The target is the FlgN protein from Acidobacteriota.

Target sequence: MTADLATALADYRTGMDAELQVLAQLESIATRQHALPHPPPAEVLTSLGLERERHLTALTGLEQQLQPLRALVAAHLELARTLPGFTGVEERHRRAGEYVATIMRLDGESLEALQRADQERRAAAHDLEAGEATLAAYRRVLQQPQPSAGLFNERG

Starting nanobody, numbered sequentially along its chain: EVQLQASGGGLVQAGGSLRLSCAASGSINVVVTMAWYRQSPGKERELVAKSLGKTKTYADSVKGRFTISNDAAKNTVDLQMNSLKPEDTAVYYCNAAVLVLDPRRAGLYDVWGQGTQVTVSS

Predicted structure:
């Protein structure tokens, strides 16, 4: 039991190091997107999106691989806390949390900027459409024949 | 580009032993897991043994008879199969989950070797 748990803790720390490497890449991606000019080039957004998806998929896969180790540690948490290296698990969890918090802040700011730009685009489009309708109506007036003096009067 | 090279299969009498070996090569940042699966005719591929660092997991049907071992420095995993039974007859496949961090090809990849036949006769 104790030897198996110590082995699981060591392996879990190693697996967390792989997750931290992926999180570092996700932070780099978030930073690059956050620094884009406004409006951002569409092809750059697409490329960053594909890169982000690959890393998020890798993170999910790593978590699936580590889930049994995490479950074992959780089931024996009081004993695990007494073992050498448990502090190393706590440190890695704290570091992972810091990465996630940073990524979420940057992505949230990037999302707000994109949403604001979209709202401005929709407002501008609406103004153009309203103006087009007005000018179309005006053009119809300019193209109507002038009423003839005398012809429209009650004479026939 | 990650490749797995498996070896060690063959024909053996019931009660005998075989050792399978698998080596990973290519551009790898981290080998996360290495595993052996097997597939008998008409059945789905099933996990036999899995190694995550020093943590080992076995199918119930092979516990006590099979031992998985790995050499992290060489990126190799072996499966020592003892007390073999006719029911162990199958094609055995080496598998690895490998992390690649190259920006163009980043990901966690599920890589498979070519199968090797193990036949256990009565």
């Amino acid at each position: 039991m104790t030897a198996d748990l110590a082995t699981a803790l060591a392996d879990y720390r190693t697996g967390m190091d792989a997750e931290l490497q992926v999180l570092a890449q996700l932070e780099s991606i978030a930073t690059r997107q956050h620094a884009l000019p406004h409006p951002p080039p569409a092809e750059v957004l697409t490329s960053l999106g594909l890169e982000r998806e690959r890393h998020l998929t890798a993170l999910t896969g790593l978590e699936q691989q580590l889930q049994p180790l995490r479950a074992l540690v959780a089931a024996h948490l009081e004993l695990a806390r007494t073992l050498p290296g448990f502090t190393g698990v706590e440190e890695r969890h704290r570091r992972a949390g810091e990465y996630v918090a940073t990524i979420m802040r940057l992505d949230g700011e990037s999302l707000e900027a994109l949403q604001r730009a979209d709202q401005e685009r929709r407002a501008a489009a609406h103004d153009l459409e309203a103006g087009e309708a007005t000018l179309a109506a005006y053009r119809r007036v300019l193209q109507q024949p002038q009423p003839s003096a005398g012809l429209f009067n009650e004479r026939g | 580009e990650v490749q797995l090279q498996a070896s060690g299969g063959g024909l053996v009498q019931a009660g005998g032993s075989l050792r399978l070996s698998c080596a990973a090569s290519g551009s790898i940042n981290v080998v996360v897991t290495m595993a052996w699966y097997r597939q008998s005719p008409g059945k789905e591929r099933e996990l036999v043994a899995k190694s995550l660092g020093k943590t080992k997991t076995y199918a119930d049907s092979v516990k006590g008879r099979f031992t998985i071992s790995n050499d992290a420095a060489k990126n190799t995993v072996d499966l020592q199969m003892n007390s073999l039974k006719p029911e162990d007859t199958a094609v055995y496949y080496c598998n690895a989950a490998v992390l690649v961090l190259d920006p163009r090809r980043a990901g966690l990849y599920d890589v498979w070797g070519q199968g090797t036949q193990v036949t256990v006769s009565s």

Every structure and binding outcome here is a computed prediction, not a measurement.

In the binder's CDR2, Lys50 hydrogen-bonds to target Gln65, while Thr55 bonds to target Asp11 through both backbone and side chain and rests against Leu69. Is K50I/T55S affinity-enhancing, affinity-reducing or affinity-neutral?

It is predicted to be strongly affinity-reducing. No reliable complex emerges, so neither change can be singled out. The starting nanobody remains the reference, the best design so far.

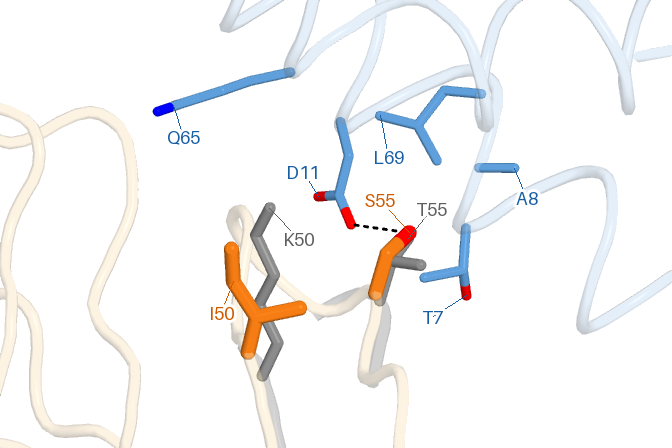
K50I/T55S near target Asp11, Gln65 and Leu69, with old side chains gray, new ones orange and target residues blue. The close-ups each come from a single predicted structure, whose polar contacts are dashed; the description keeps to bonds found in a majority of the models.

Binder Lys54 in CDR2 makes a backbone hydrogen bond to target Asp11, and Ala97 in CDR3 grazes target Gln65. Does the K54E/A97K variant improve binding?

Yes, an improvement is predicted, and both changes enter the reference. Glu54 keeps the backbone bond, and the longer Lys97 lies against Gln65. Either that added contact or the altered charges could be responsible.

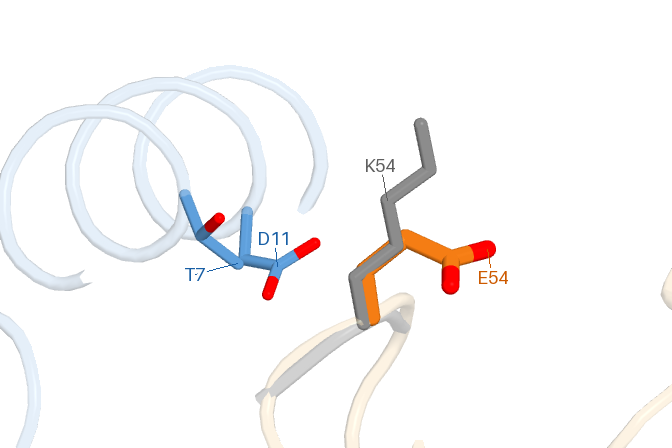
K54E beside target Thr7 and Asp11.

Binder Arg104 in CDR3 only brushes target Arg54. Gain, loss or no change from R104N?

Essentially no change in predicted binding, so the reference keeps Arg104. Asn104 is just as peripheral, which may be why removing the positive charge matters little.

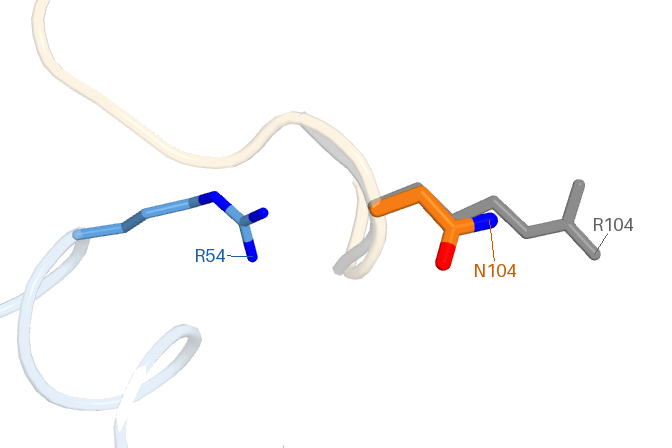
R104N beside target Arg54.

Binder Val30 in CDR1 contacts target Ala18, and Leu99 in CDR3 sits against target Ala18 and Val22. Would you expect V30M/L99F to destabilise the complex?

Yes, the modelled complex is greatly destabilised, and the variant is dropped. It has no dependable bound structure to inspect, but two larger side chains may crowd the same patch of helix.

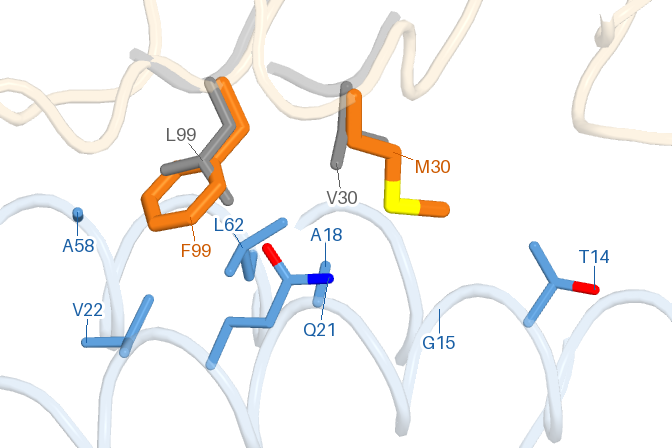
V30M/L99F near target Ala18, Val22 and Leu62.

Binder Thr55 engages target Asp11 and Leu69, while Ala106 in CDR3 touches target His55. Should T55L/A106L be avoided?

Yes, predicted binding drops sharply, and the reference stands. The binder cannot be placed with confidence. Leucine lacks the hydroxyl that Thr55 offers Asp11, a plausible cost, though this pair does not separate the two changes.

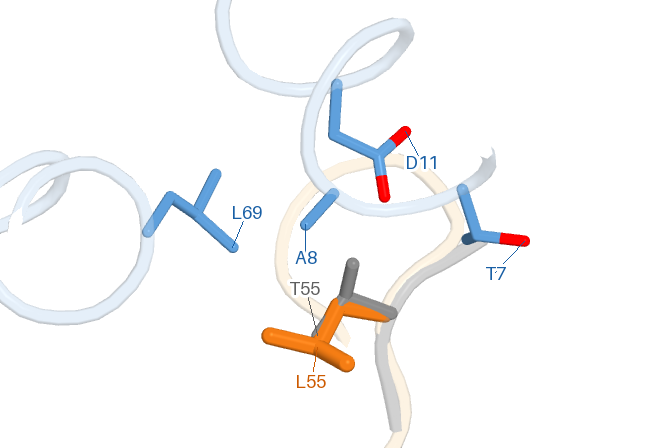
T55L near target Thr7, Asp11 and Leu69.

Binder Leu108 in CDR3 covers target Ala58, Gly61 and Leu62. Can L108S be regarded as beneficial for engaging the target?

No, it is predicted to be highly detrimental, and Leu108 stays. No convincing complex forms. Alanine and glycine leave a shallow, nonpolar patch on the target helix, which leucine probably fills far better than a small, polar serine.

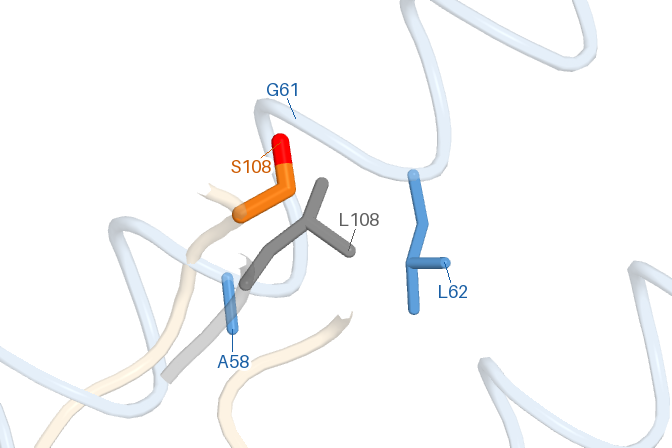
L108S opposite target Ala58, Gly61 and Leu62.

In CDR2, binder Leu52 nestles against target Asp11, Gln65 and Leu69, while its neighbour Gly53 just reaches Asp11. Does L52I/G53R enhance affinity, reduce it or leave it alone?

Computed affinity is greatly reduced, and neither change is kept. Without a trustworthy structure, the cause is open: isoleucine branches closer to the backbone and may fit poorly, or arginine may be hard to accommodate.

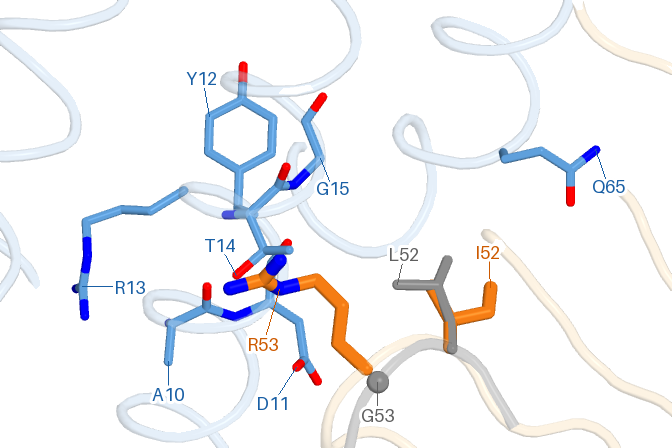
L52I/G53R near target Asp11, Thr14, Gly15 and Gln65.

Binder Gly53 has only marginal contact with target Asp11, as does binder Arg104 with target Arg54. Does the G53F/R104E variant represent an improvement?

Yes, a large predicted improvement, and it becomes the reference. Phe53 spreads over target Asp11, Thr14 and Gly15, while Glu104 remains peripheral. Binder Leu99 replaces Val32 against target Leu62, and binder Lys50 loses its bond to target Gln65. The ring plausibly exploits the space over Gly15, although Glu104 could also help through attraction to Arg54.

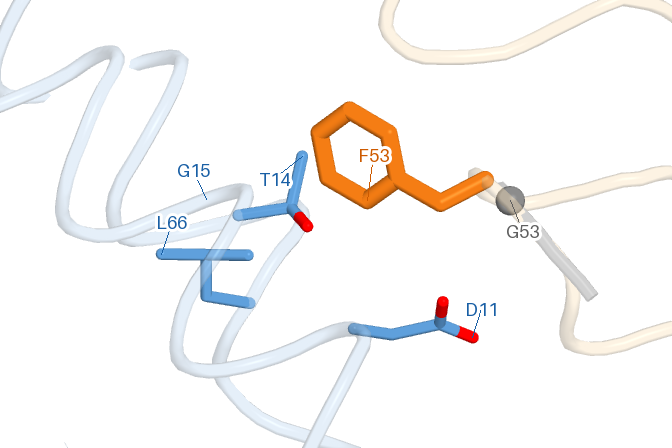
G53F beside target Asp11, Thr14 and Gly15.

Binder Lys50 now only skims target Gln65. Gain, loss or no change from K50Y?

A loss in predicted binding, so Lys50 stays. Tyr50 also makes little contact with Gln65. Binder Val32 regains target Leu62, but binder Thr55 slips off target Leu69, suggesting that the ring shifts its surroundings without adding a useful contact of its own.

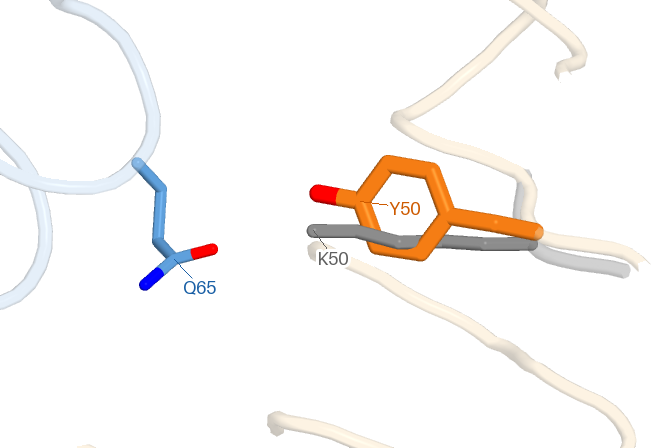
K50Y beside target Gln65.

Binder Ala106 presents just a methyl group to target His55. Would you expect A106L alone to destabilise the complex?

No, the complex is predicted to be stabilised, and Leu106 joins the reference. It reaches target Val22 and Gln25 as well as His55, probably filling space between two helices. Binder Leu101 gains a backbone hydrogen bond to Gln25, and binder Pro103 settles against the same residue, though binder Leu108 leaves target Ala58. This points to T55L as the problem in T55L/A106L, with the caveat that the reference has since changed.

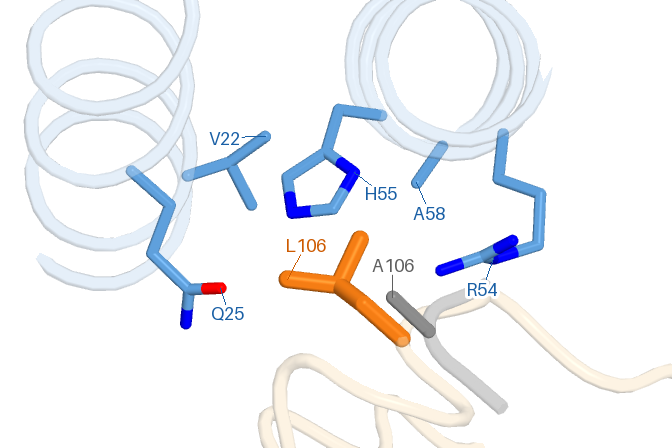
A106L among target Val22, Gln25 and His55.

Binder Leu52 leans on target Gln65 and Leu69, and binder Leu106 spans target Val22, Gln25 and His55. Should L52K/L106Q be avoided?

Yes, computed binding falls steeply, and both leucines stay. No credible bound arrangement is found. Each change puts a polar group where a hydrophobic one packs, so either could contribute.

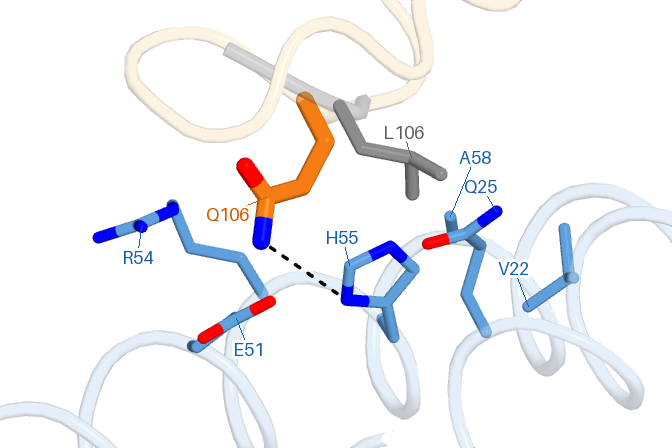
L106Q near target Val22, Gln25 and His55.

Binder Glu54 holds target Asp11 through a backbone bond, and binder Leu106 still meets target Val22, Gln25 and His55. Is E54R/L106Q beneficial for engagement?

No, it is modelled as detrimental and is set aside. The binder's new Arg54 keeps the backbone bond. Gln106 hydrogen-bonds to target His55 and makes a backbone bond to target Arg54, but leaves Val22 and Gln25. Binder Leu101 and Pro103 also lose their interactions with Gln25. The new bonds may not repay the lost packing, though the charge reversal in CDR2 could matter too.

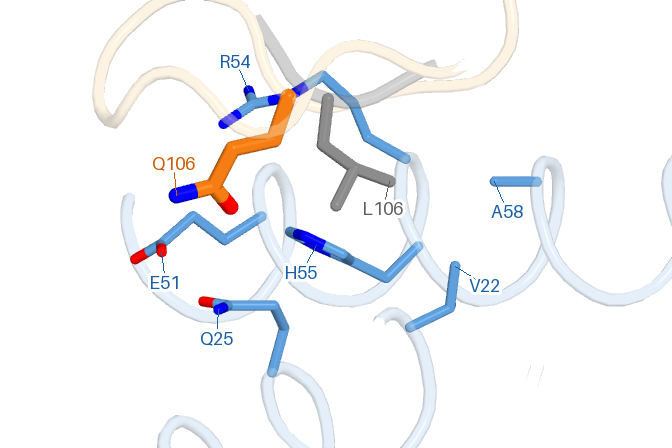
L106Q near target Gln25, Arg54 and His55.

Binder Phe53 covers target Asp11, Thr14 and Gly15, while binder Leu106 bridges target Val22, Gln25 and His55. How would you categorise F53T/L106V: affinity-enhancing, affinity-reducing or affinity-neutral?

Strongly affinity-reducing, by prediction, so the reference holds. Thr53 scarcely reaches Asp11 and Thr14, and Val106 contacts target Arg54 and His55 without bridging to Val22 and Gln25. Elsewhere in CDR2, Leu52 loses target Gln65 and Thr55 loses target Leu69. Both replacements are probably too short, but their shares of the loss are unknown.

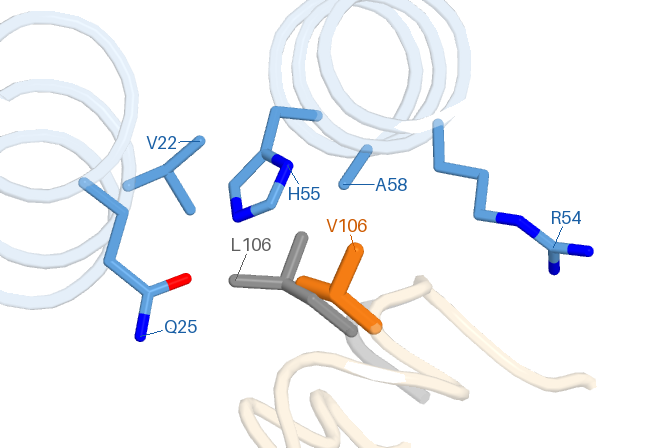
L106V near target Val22, Arg54 and His55.

Binder Thr55 hydrogen-bonds to target Asp11 through backbone and side chain, and touches target Leu69. Does the T55Y variant improve binding?

No, a regression is predicted, and Thr55 is retained. Tyr55 preserves the backbone bond and the Leu69 contact but loses the side-chain bond. Its hydroxyl presumably sits too far from the backbone to stand in for threonine's.

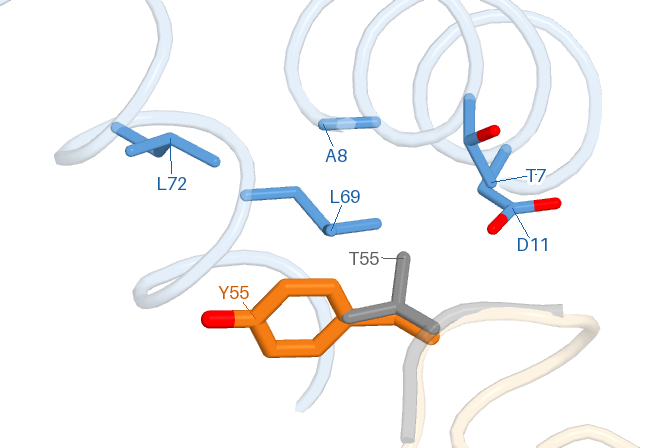
T55Y beside target Asp11, Leu69 and Leu72.

In the binder's CDR3, Leu99 fits against target Ala18, Val22 and Leu62, and Leu106 against target Val22, Gln25 and His55. Gain, loss or no change from L99I/L106W?

A large predicted loss, and the variant is discarded. Ile99 only grazes Ala18 and Leu62. Trp106 contacts target Val22, Arg54, His55 and Ala58, with a backbone bond to Arg54, but binder Leu101 and Pro103 lose their backbone bonds to the target. Poorer packing by isoleucine, displacement of the loop by tryptophan, or both could explain it.

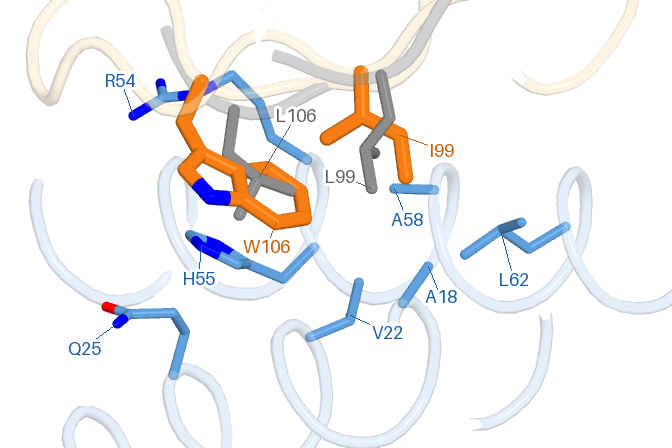
L99I/L106W among target Ala18, Val22, His55 and Leu62.

Binder Leu52 lies against target Gln65 and Leu69. Would you expect L52K alone to destabilise the complex?

Yes, severe destabilisation is predicted, and Leu52 stays. There is no reliable structure, but burying a charge beside Leu69 is a likely penalty. This change could by itself account for the L52K/L106Q result.

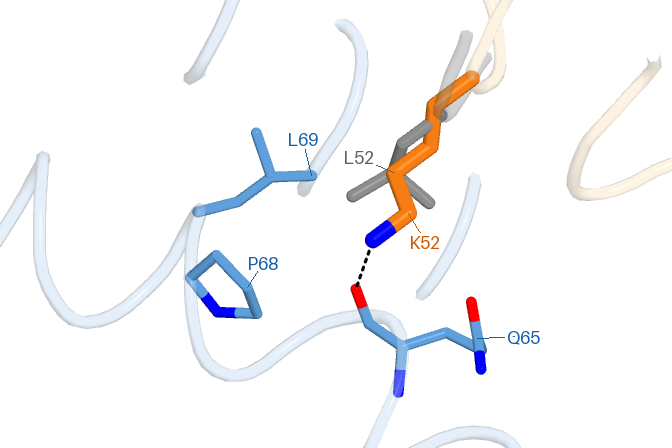
L52K near target Gln65, Pro68 and Leu69.

The best design overall carries G53F/K54E/A97K/R104E/A106L. It is predicted to bind far better than the starting nanobody, and its interface is modelled with confidence.

Final sequence: EVQLQASGGGLVQAGGSLRLSCAASGSINVVVTMAWYRQSPGKERELVAKSLFETKTYADSVKGRFTISNDAAKNTVDLQMNSLKPEDTAVYYCNAKVLVLDPERLGLYDVWGQGTQVTVSS

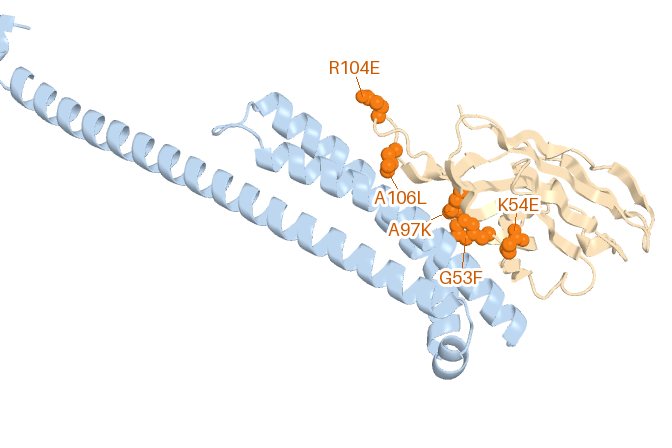
The whole final complex, with the target pale blue, the binder pale orange and side chains that differ from the start as orange spheres.

Against FlgN, the predictions favor well-fitted hydrophobic side chains on the helices, together with hydrogen bonds to target Asp11. In the binder's CDR2, that means leucine at 52 against target Gln65 and Leu69, probably an aromatic ring at 53 over target Thr14 and Gly15, and threonine at 55, whose hydroxyl supplements the backbone bonds from 54 and 55. In CDR3, they favor leucines: 99 on target Ala18, Val22 and Leu62, 106 between target Val22, Gln25 and His55, and 108 over target Gly61 and Leu62. Binder Leu101 and Pro103 add backbone bonds, while its Glu54, Lys97 and Glu104 are supported only as members of paired changes.

The predictions argue against lysine at binder position 52, serine at 108, and tyrosine at 50 or 55. Paired changes also suggest caution about enlarging 30 and 99 together, shrinking 53, or swapping Leu106 for something shorter, more polar or much bulkier.